A glutamate sits among leucines on a helix of the target, a MADS-box domain-containing protein from seed plants, placing a negative charge in an otherwise greasy patch. The designs here approach this surface with a helical minibinder of 90 residues. All structures and all shifts in binding come from computation, not from experiment.

Target sequence: MGRGKIEIKRIENANSRQVTFSKRRAGLLKKAKELAILCDAEVAVIIFSNTGKLFEFSSSGMNKTISRYKSAQGSPAIAQVEHKAEKQDSKEADHLKDEIAKLQMKQLQLLGKNLTSMSLKELQLLEQQLNEGLLSVKEKKVE

Starting binder: SEEEAQAAIVNELSKDLLPEERAAVLQDFRENQEEIKEIEKDVEKEVAELEKEEGGEEKIKETLLRFQVIKRIMFLAVLIIIETLHLLNQ

The predicted pose of the binder on its target:
């Protein structure tokens, strides 16, 4: 069909390239704003030109959206734990953030690597570490 | 079944979480069960090939043990998340 027929390659004329960049950048940012408003979406766009000039758009705050992006790279449940921990203003929340980082490392092994490629010894060590982590969380809950 | 028993545990332990937290936990559990089924298919193929090999019986035992450990690891990860969320709710 006709979708995506335009060959995407570098524009050779420097002036044409600059004009195209400006027009396509403006259109992209307009569409990002429309998406955020029309669909109630959280959107962030960051563009550096070939001369290093920064152009950006954020519907809800750039730092907030970047933080949310980093959290969403993992499991949905881990993201909820991180979000709740960040809202707390306490020493307990700092300890839980450390536990979340440990869980993210282990979860990357579950989601980002094939567990079937790990040796039995490696898997048994991981299981032991997770059991110890579970006990640690339960003991803090009693405190 | 094992899946049904684990689902019952996850449902009970997560019942007092905020609705969005509970939904995320249950989604993680469902995604884990789908992954387990795919791993199980690969394990069954590996066992079938090992049955054809001389001396494959010991390798079959190791393969099945590894699969059981993997399933326990995935369940432990969900349990840790639930308990951490409860701790943060205090």
């Amino acid at each position: 069909m006709g979708r995506g027929k335009i060959e995407i390659k570098r524009i050779e004329n420097a002036n044409s390239r600059q004009v195209t960049f400006s027009k396509r950048r403006a259109g992209l940012l307009k569409k990002a704003k429309e998406l955020a408003i029309l669909c109630d979406a959280e959107v962030a766009v960051i563009i550096f030109s070939n001369t290093g000039k920064l152009f950006e758009f954020s519907s809800s705050g750039m730092n907030k959206t970047i933080s949310r992006y980093k959290s969403a790279q993992g499991s949905p449940a881990i993201a909820q734990v991180e979000h709740k921990a960040e809202k707390q203003d306490s020493k307990e929340a700092d300890h839980l953030k450390d536990e979340i980082a440990k869980l993210q490392m282990k979860q990357l092994q579950l989601l980002g690597k094939n567990l079937t490629s790990m040796s039995l010894k490696e898997l048994q060590l991981l299981e032991q570490q997770l059991n110890e982590g579970l006990l640690s969380v339960k003991e803090k809950k009693v405190e | 079944s094992e899946e049904e028993a684990q689902a019952a545990i996850v449902n009970e332990l997560s019942k007092d979480l905020l609705p969005e937290e509970r939904a995320a936990v249950l989604q993680d559990f469902r995604e884990n069960q789908e992954e387990i089924k795919e791993i199980e298919k690969d394990v069954e193929k590996e066992v079938a090939e090992l049955e054809k090999e001389e001396g494959g019986e010991e390798k079959i035992k190791e393969t099945l043990l590894r699969f059981q450990v993997i399933k326990r690891i995935m369940f432990l990860a969900v349990l840790i998340i639930i308990e951490t969320l409860h701790l943060l709710n205090q």

That glutamate is the target's Glu127, and the binder's third helix lies across it and the nearby Leu123, Leu130 and Leu134. Each mutant is compared with the running best, which is initially the starting binder.

## D28E

Asp28, on the binder's second helix, hydrogen-bonds to the target's Ser75 and rests against its Ala77. Lengthening it to glutamate leaves computed binding about level. Glu28 keeps the hydrogen bond but leaves Ala77, while binder Met74 picks up target Leu115, so the small changes may balance.

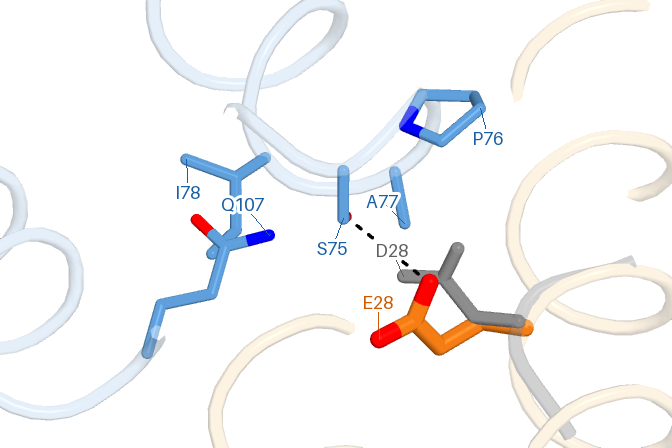
D28E near target Ser75 and Ala77, with the old side chain in gray, the new one in orange and target residues in blue. Each close-up shows one of several predicted models, with close polar atoms joined by dashes; the discussion ignores those that don't recur across predictions.

## I81V

This edit trims a carbon from Ile81, which reaches from the binder's third helix to target Ala77 and Ile78. The mutant is predicted to bind about as well as the running best. Val81 retains only Ala77, and some packing elsewhere on the helix lapses, suggesting that these contacts contribute little.

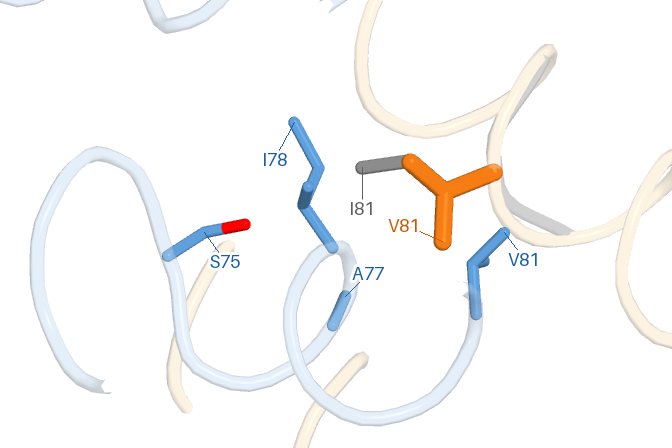
I81V beside target Ala77 and Ile78.

## L79I

Leu79, on the same binder helix, touches target Leu134, and isoleucine moves its branch point closer to the backbone. Computed binding goes up, and this mutant becomes the running best. Ile79 still touches Leu134, and a few contacts elsewhere disappear. A better fit is possible, but the contacts do not explain the gain.

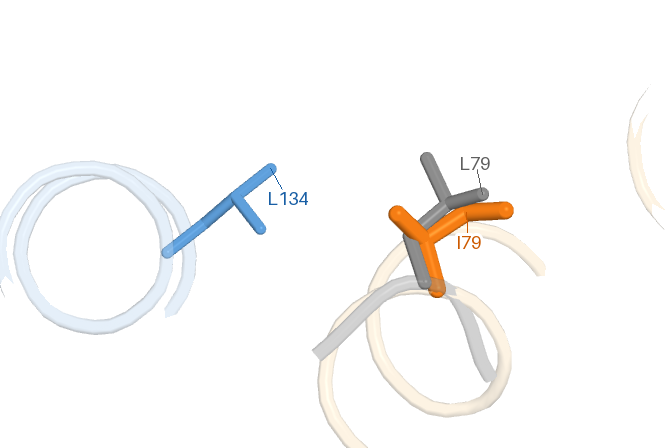
L79I next to target Leu134.

## L76Y

Binder Leu76 lies against target Leu130 and Asn131, and here becomes a tyrosine. The result is a predicted loss. Tyr76 keeps both partners and also reaches target Glu127, while binder Arg72 stops packing against that glutamate and other contacts along the helix drop away. The ring may be too bulky to let the helices settle together.

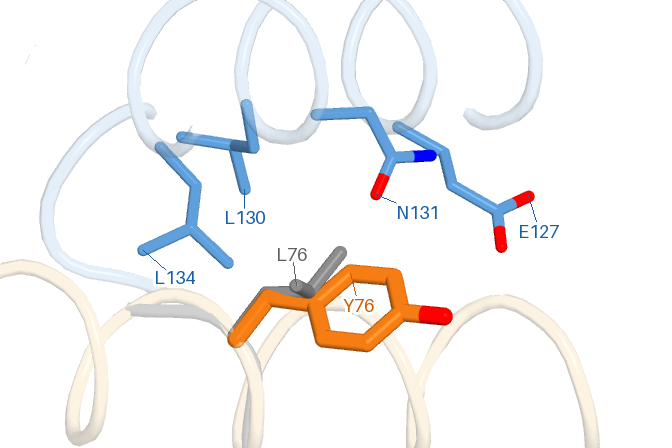
L76Y among target Glu127, Leu130 and Asn131.

## E83F

Phenylalanine replaces binder Glu83, which touches target Leu134 and forms a salt bridge with target Lys141. Predicted affinity hardly moves. The ring lies along the target's Leu134, Val137, Lys138 and Lys141, so wider nonpolar packing plausibly makes up for the missing charge pair. The running best keeps Glu83.

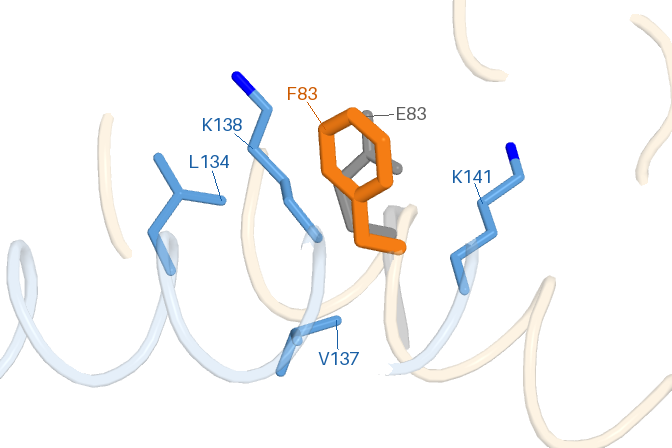
E83F with target Leu134, Val137, Lys138 and Lys141.

## E83R

The same binder glutamate, paired with target Lys141, now has its charge reversed. This mutant is expected to be a weaker binder. Arg83 puts a positive charge close to Lys141, and the binder's Gln90 loses its hydrogen bond to that lysine's backbone. Since phenylalanine is tolerated here, the likely trouble is repulsion without compensating packing, more than the loss of the salt bridge alone.

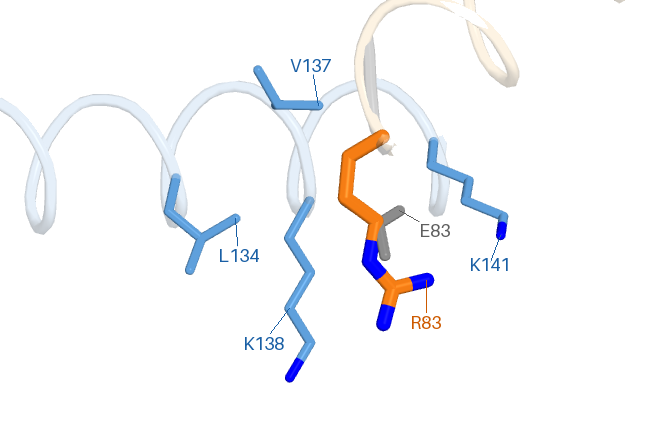
E83R near target Lys138 and Lys141.

## I70L

Ile70, earlier in the binder's third helix, contacts target Leu115 and Leu123. Exchanging it for leucine is expected to reduce affinity. Leu70 holds on to Leu115 but trades Leu123 for target Leu110, and new contacts appear farther along the binder. Isoleucine's shape may seat the helix better against Leu123, even though the two side chains are similarly hydrophobic.

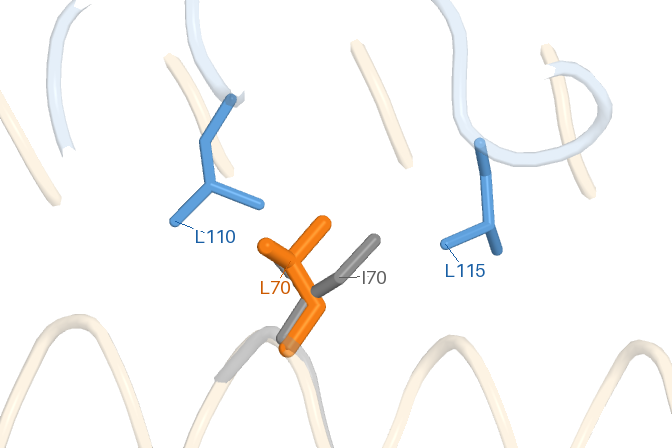
I70L with target Leu110 and Leu115, the old binder laid onto the new pose.

## I80E

Binder Ile80 nestles against target Leu130 and Leu134, and this edit puts an acid in its place. Computed binding goes down sharply. Glu80 only grazes those leucines and the target's Gly133 and Val137. The mutant probably pays both for lost hydrophobic packing and for bringing a charge to a surface that offers it no partner.

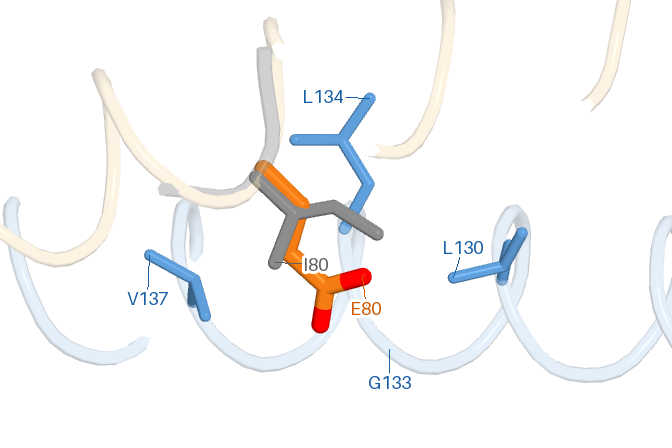
I80E facing target Leu130, Gly133, Leu134 and Val137.

## Q90W

Gln90, the binder's terminal residue, hydrogen-bonds to the backbone of target Lys141. With tryptophan there, the prediction is essentially unchanged. Trp90 finds no lasting contact with the target, which suggests that a hydrogen bond from this probably mobile end is worth little.

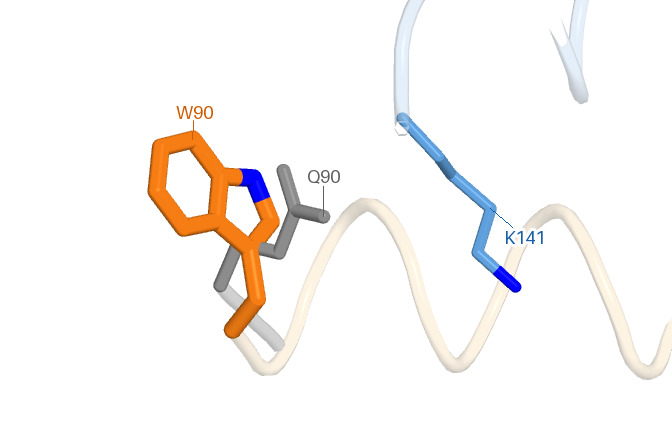
Q90W near target Lys141.

## R72Q

Binder Arg72 lies against target Glu127 and forms a salt bridge with it. Neutral glutamine brings neither a predicted gain nor a predicted loss. Gln72 still touches the glutamate, without the charge pairing. Salt bridges open to water often add little net stability, and that may be the case here.

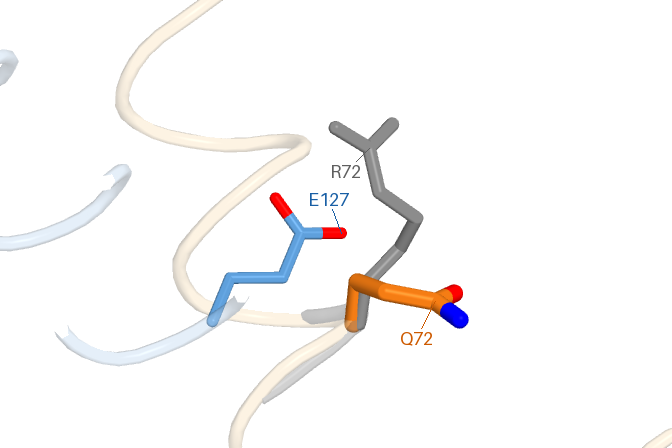
R72Q beside target Glu127.

## H86Q

His86, near the end of the binder's third helix, leans on target Lys141 and is changed to glutamine. The mutant is predicted to bind better, so H86Q joins L79I in the running best. Gln86 hydrogen-bonds to Lys141, and binder Glu83 gains packing against target Lys138. A flexible amide is a good acceptor for a lysine, and the new bond probably contributes to the gain.

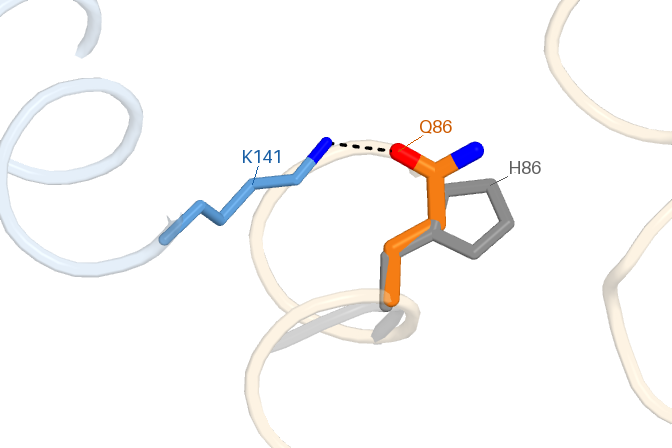
H86Q next to target Lys141.

## N32D

In the running best, Asn32 on the binder's second helix hydrogen-bonds to Lys113 in a target loop. Computed binding holds steady when it becomes aspartate. Asp32 forms a salt bridge with the lysine, while binder Ile73 loses touch with target Leu130. A charged partner seems to serve Lys113 no better than a neutral one.

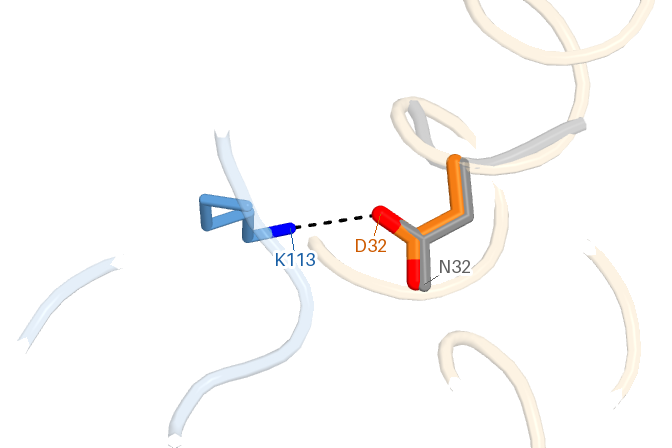
N32D beside target Lys113.

## I73R

Binder Ile73 sits amid the target's Leu115, Leu123, Leu126, Glu127 and Leu130. Replacing it with arginine brings a large predicted loss. The mutant cannot be placed on the target reliably, so its contacts are unknown. A long, charged side chain presumably cannot be accommodated among these leucines, even with Glu127 close by.

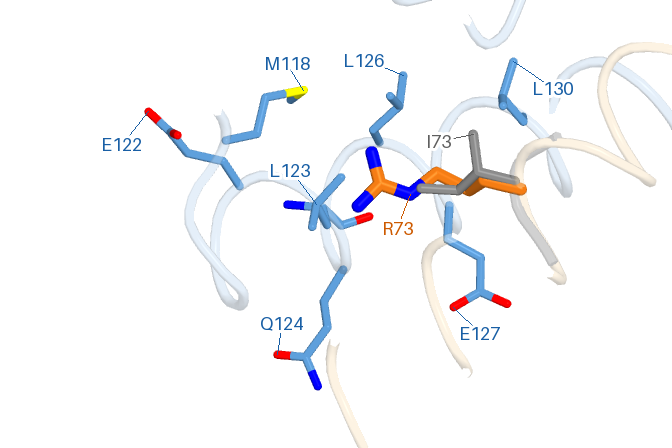
I73R laid onto the earlier design's pose, among target Leu123, Leu126, Glu127 and Leu130.

## A77I

This edit enlarges binder Ala77, a small third-helix residue touching target Leu111. Affinity is expected to stay much the same. Ile77 meets target Leu108 and Leu130 instead, and binder Ile81 and Thr84 gain packing, but binder Asp28 and Asn32 lose their polar links to target Lys113. The gains and losses may cancel, and Ala77 stays.

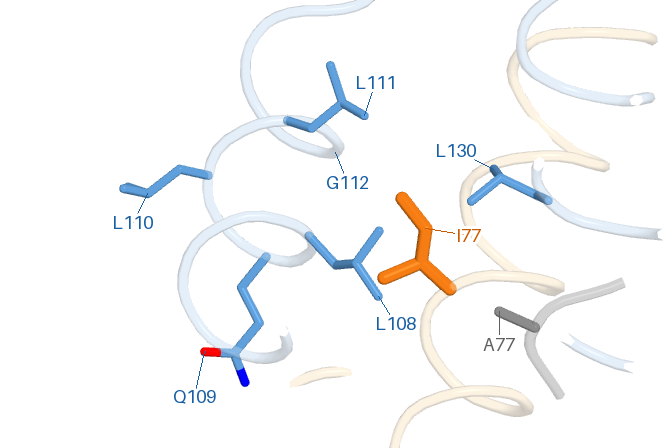
A77I with target Leu108, Leu111 and Leu130.

## R72K

Binder Arg72, the salt-bridge partner of target Glu127, becomes lysine and so stays positive. The mutant is on a par with the running best in computed binding. Lys72 touches Glu127 without forming the bridge. Together with R72Q, this suggests that the charge pair is dispensable.

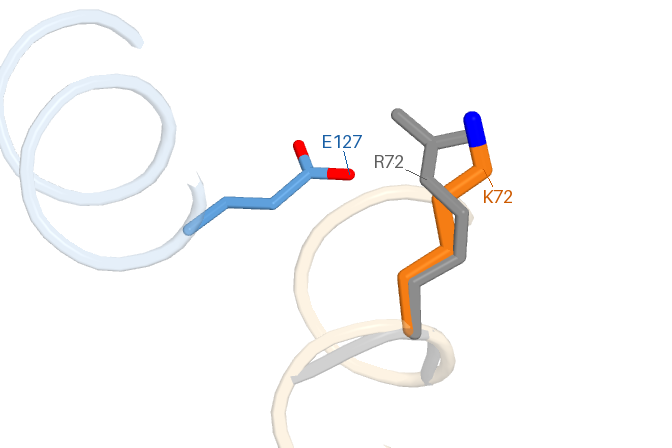
R72K beside target Glu127.

## I80M

Flexible methionine replaces binder Ile80 against target Leu130 and Leu134. No appreciable change in binding is predicted, and the edit is not carried forward. Met80 keeps both leucines and adds target Gly133. Set beside I80E, this implies that the position depends more on nonpolar character than on exact shape.

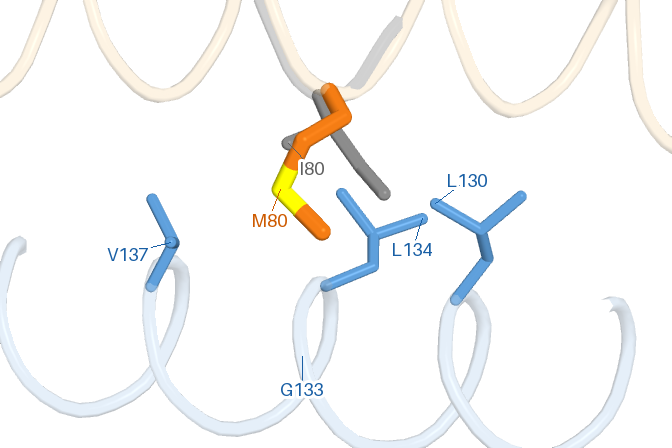
I80M facing target Leu130, Gly133 and Leu134.

## The overall best and what the target wants

The best design carries L79I and H86Q, and is predicted to bind far better than the starting binder.

Final binder: SEEEAQAAIVNELSKDLLPEERAAVLQDFRENQEEIKEIEKDVEKEVAELEKEEGGEEKIKETLLRFQVIKRIMFLAVIIIIETLQLLNQ

Its complex is modelled with confidence. The binder's third helix runs along the target from Leu120 to Lys141, while its second helix meets the target loop at Lys113 and Thr116. The starting model's contacts with the target stretch from Ser75 to Gln88 are absent.

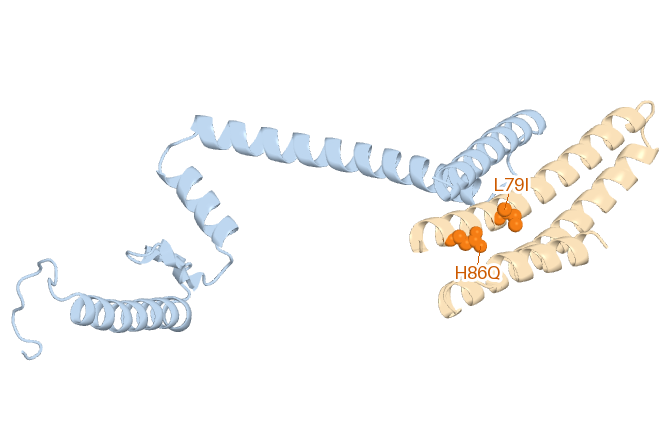
The whole final complex, with the target in pale blue, the binder in pale orange and the L79I and H86Q side chains as orange spheres.

The predictions favor a nonpolar stripe on the binder that matches the target's leucines. Binder Ile73 and Ile80 appear to carry it, with methionine an acceptable substitute at 80. Shape matters around them: the binder does better with isoleucine than leucine at 70 and 79, and with leucine than tyrosine at 76.

Near target Lys141, the predictions favor a hydrogen-bonding glutamine at binder position 86, and either an acid or a well-packed ring at 83. Binder positions 28, 32, 72, 77, 81 and 90 tolerate the replacements tried. The changes to avoid are a positive charge at 83, facing the lysine, and above all charged side chains like arginine at 73 or glutamate at 80 within the nonpolar stripe.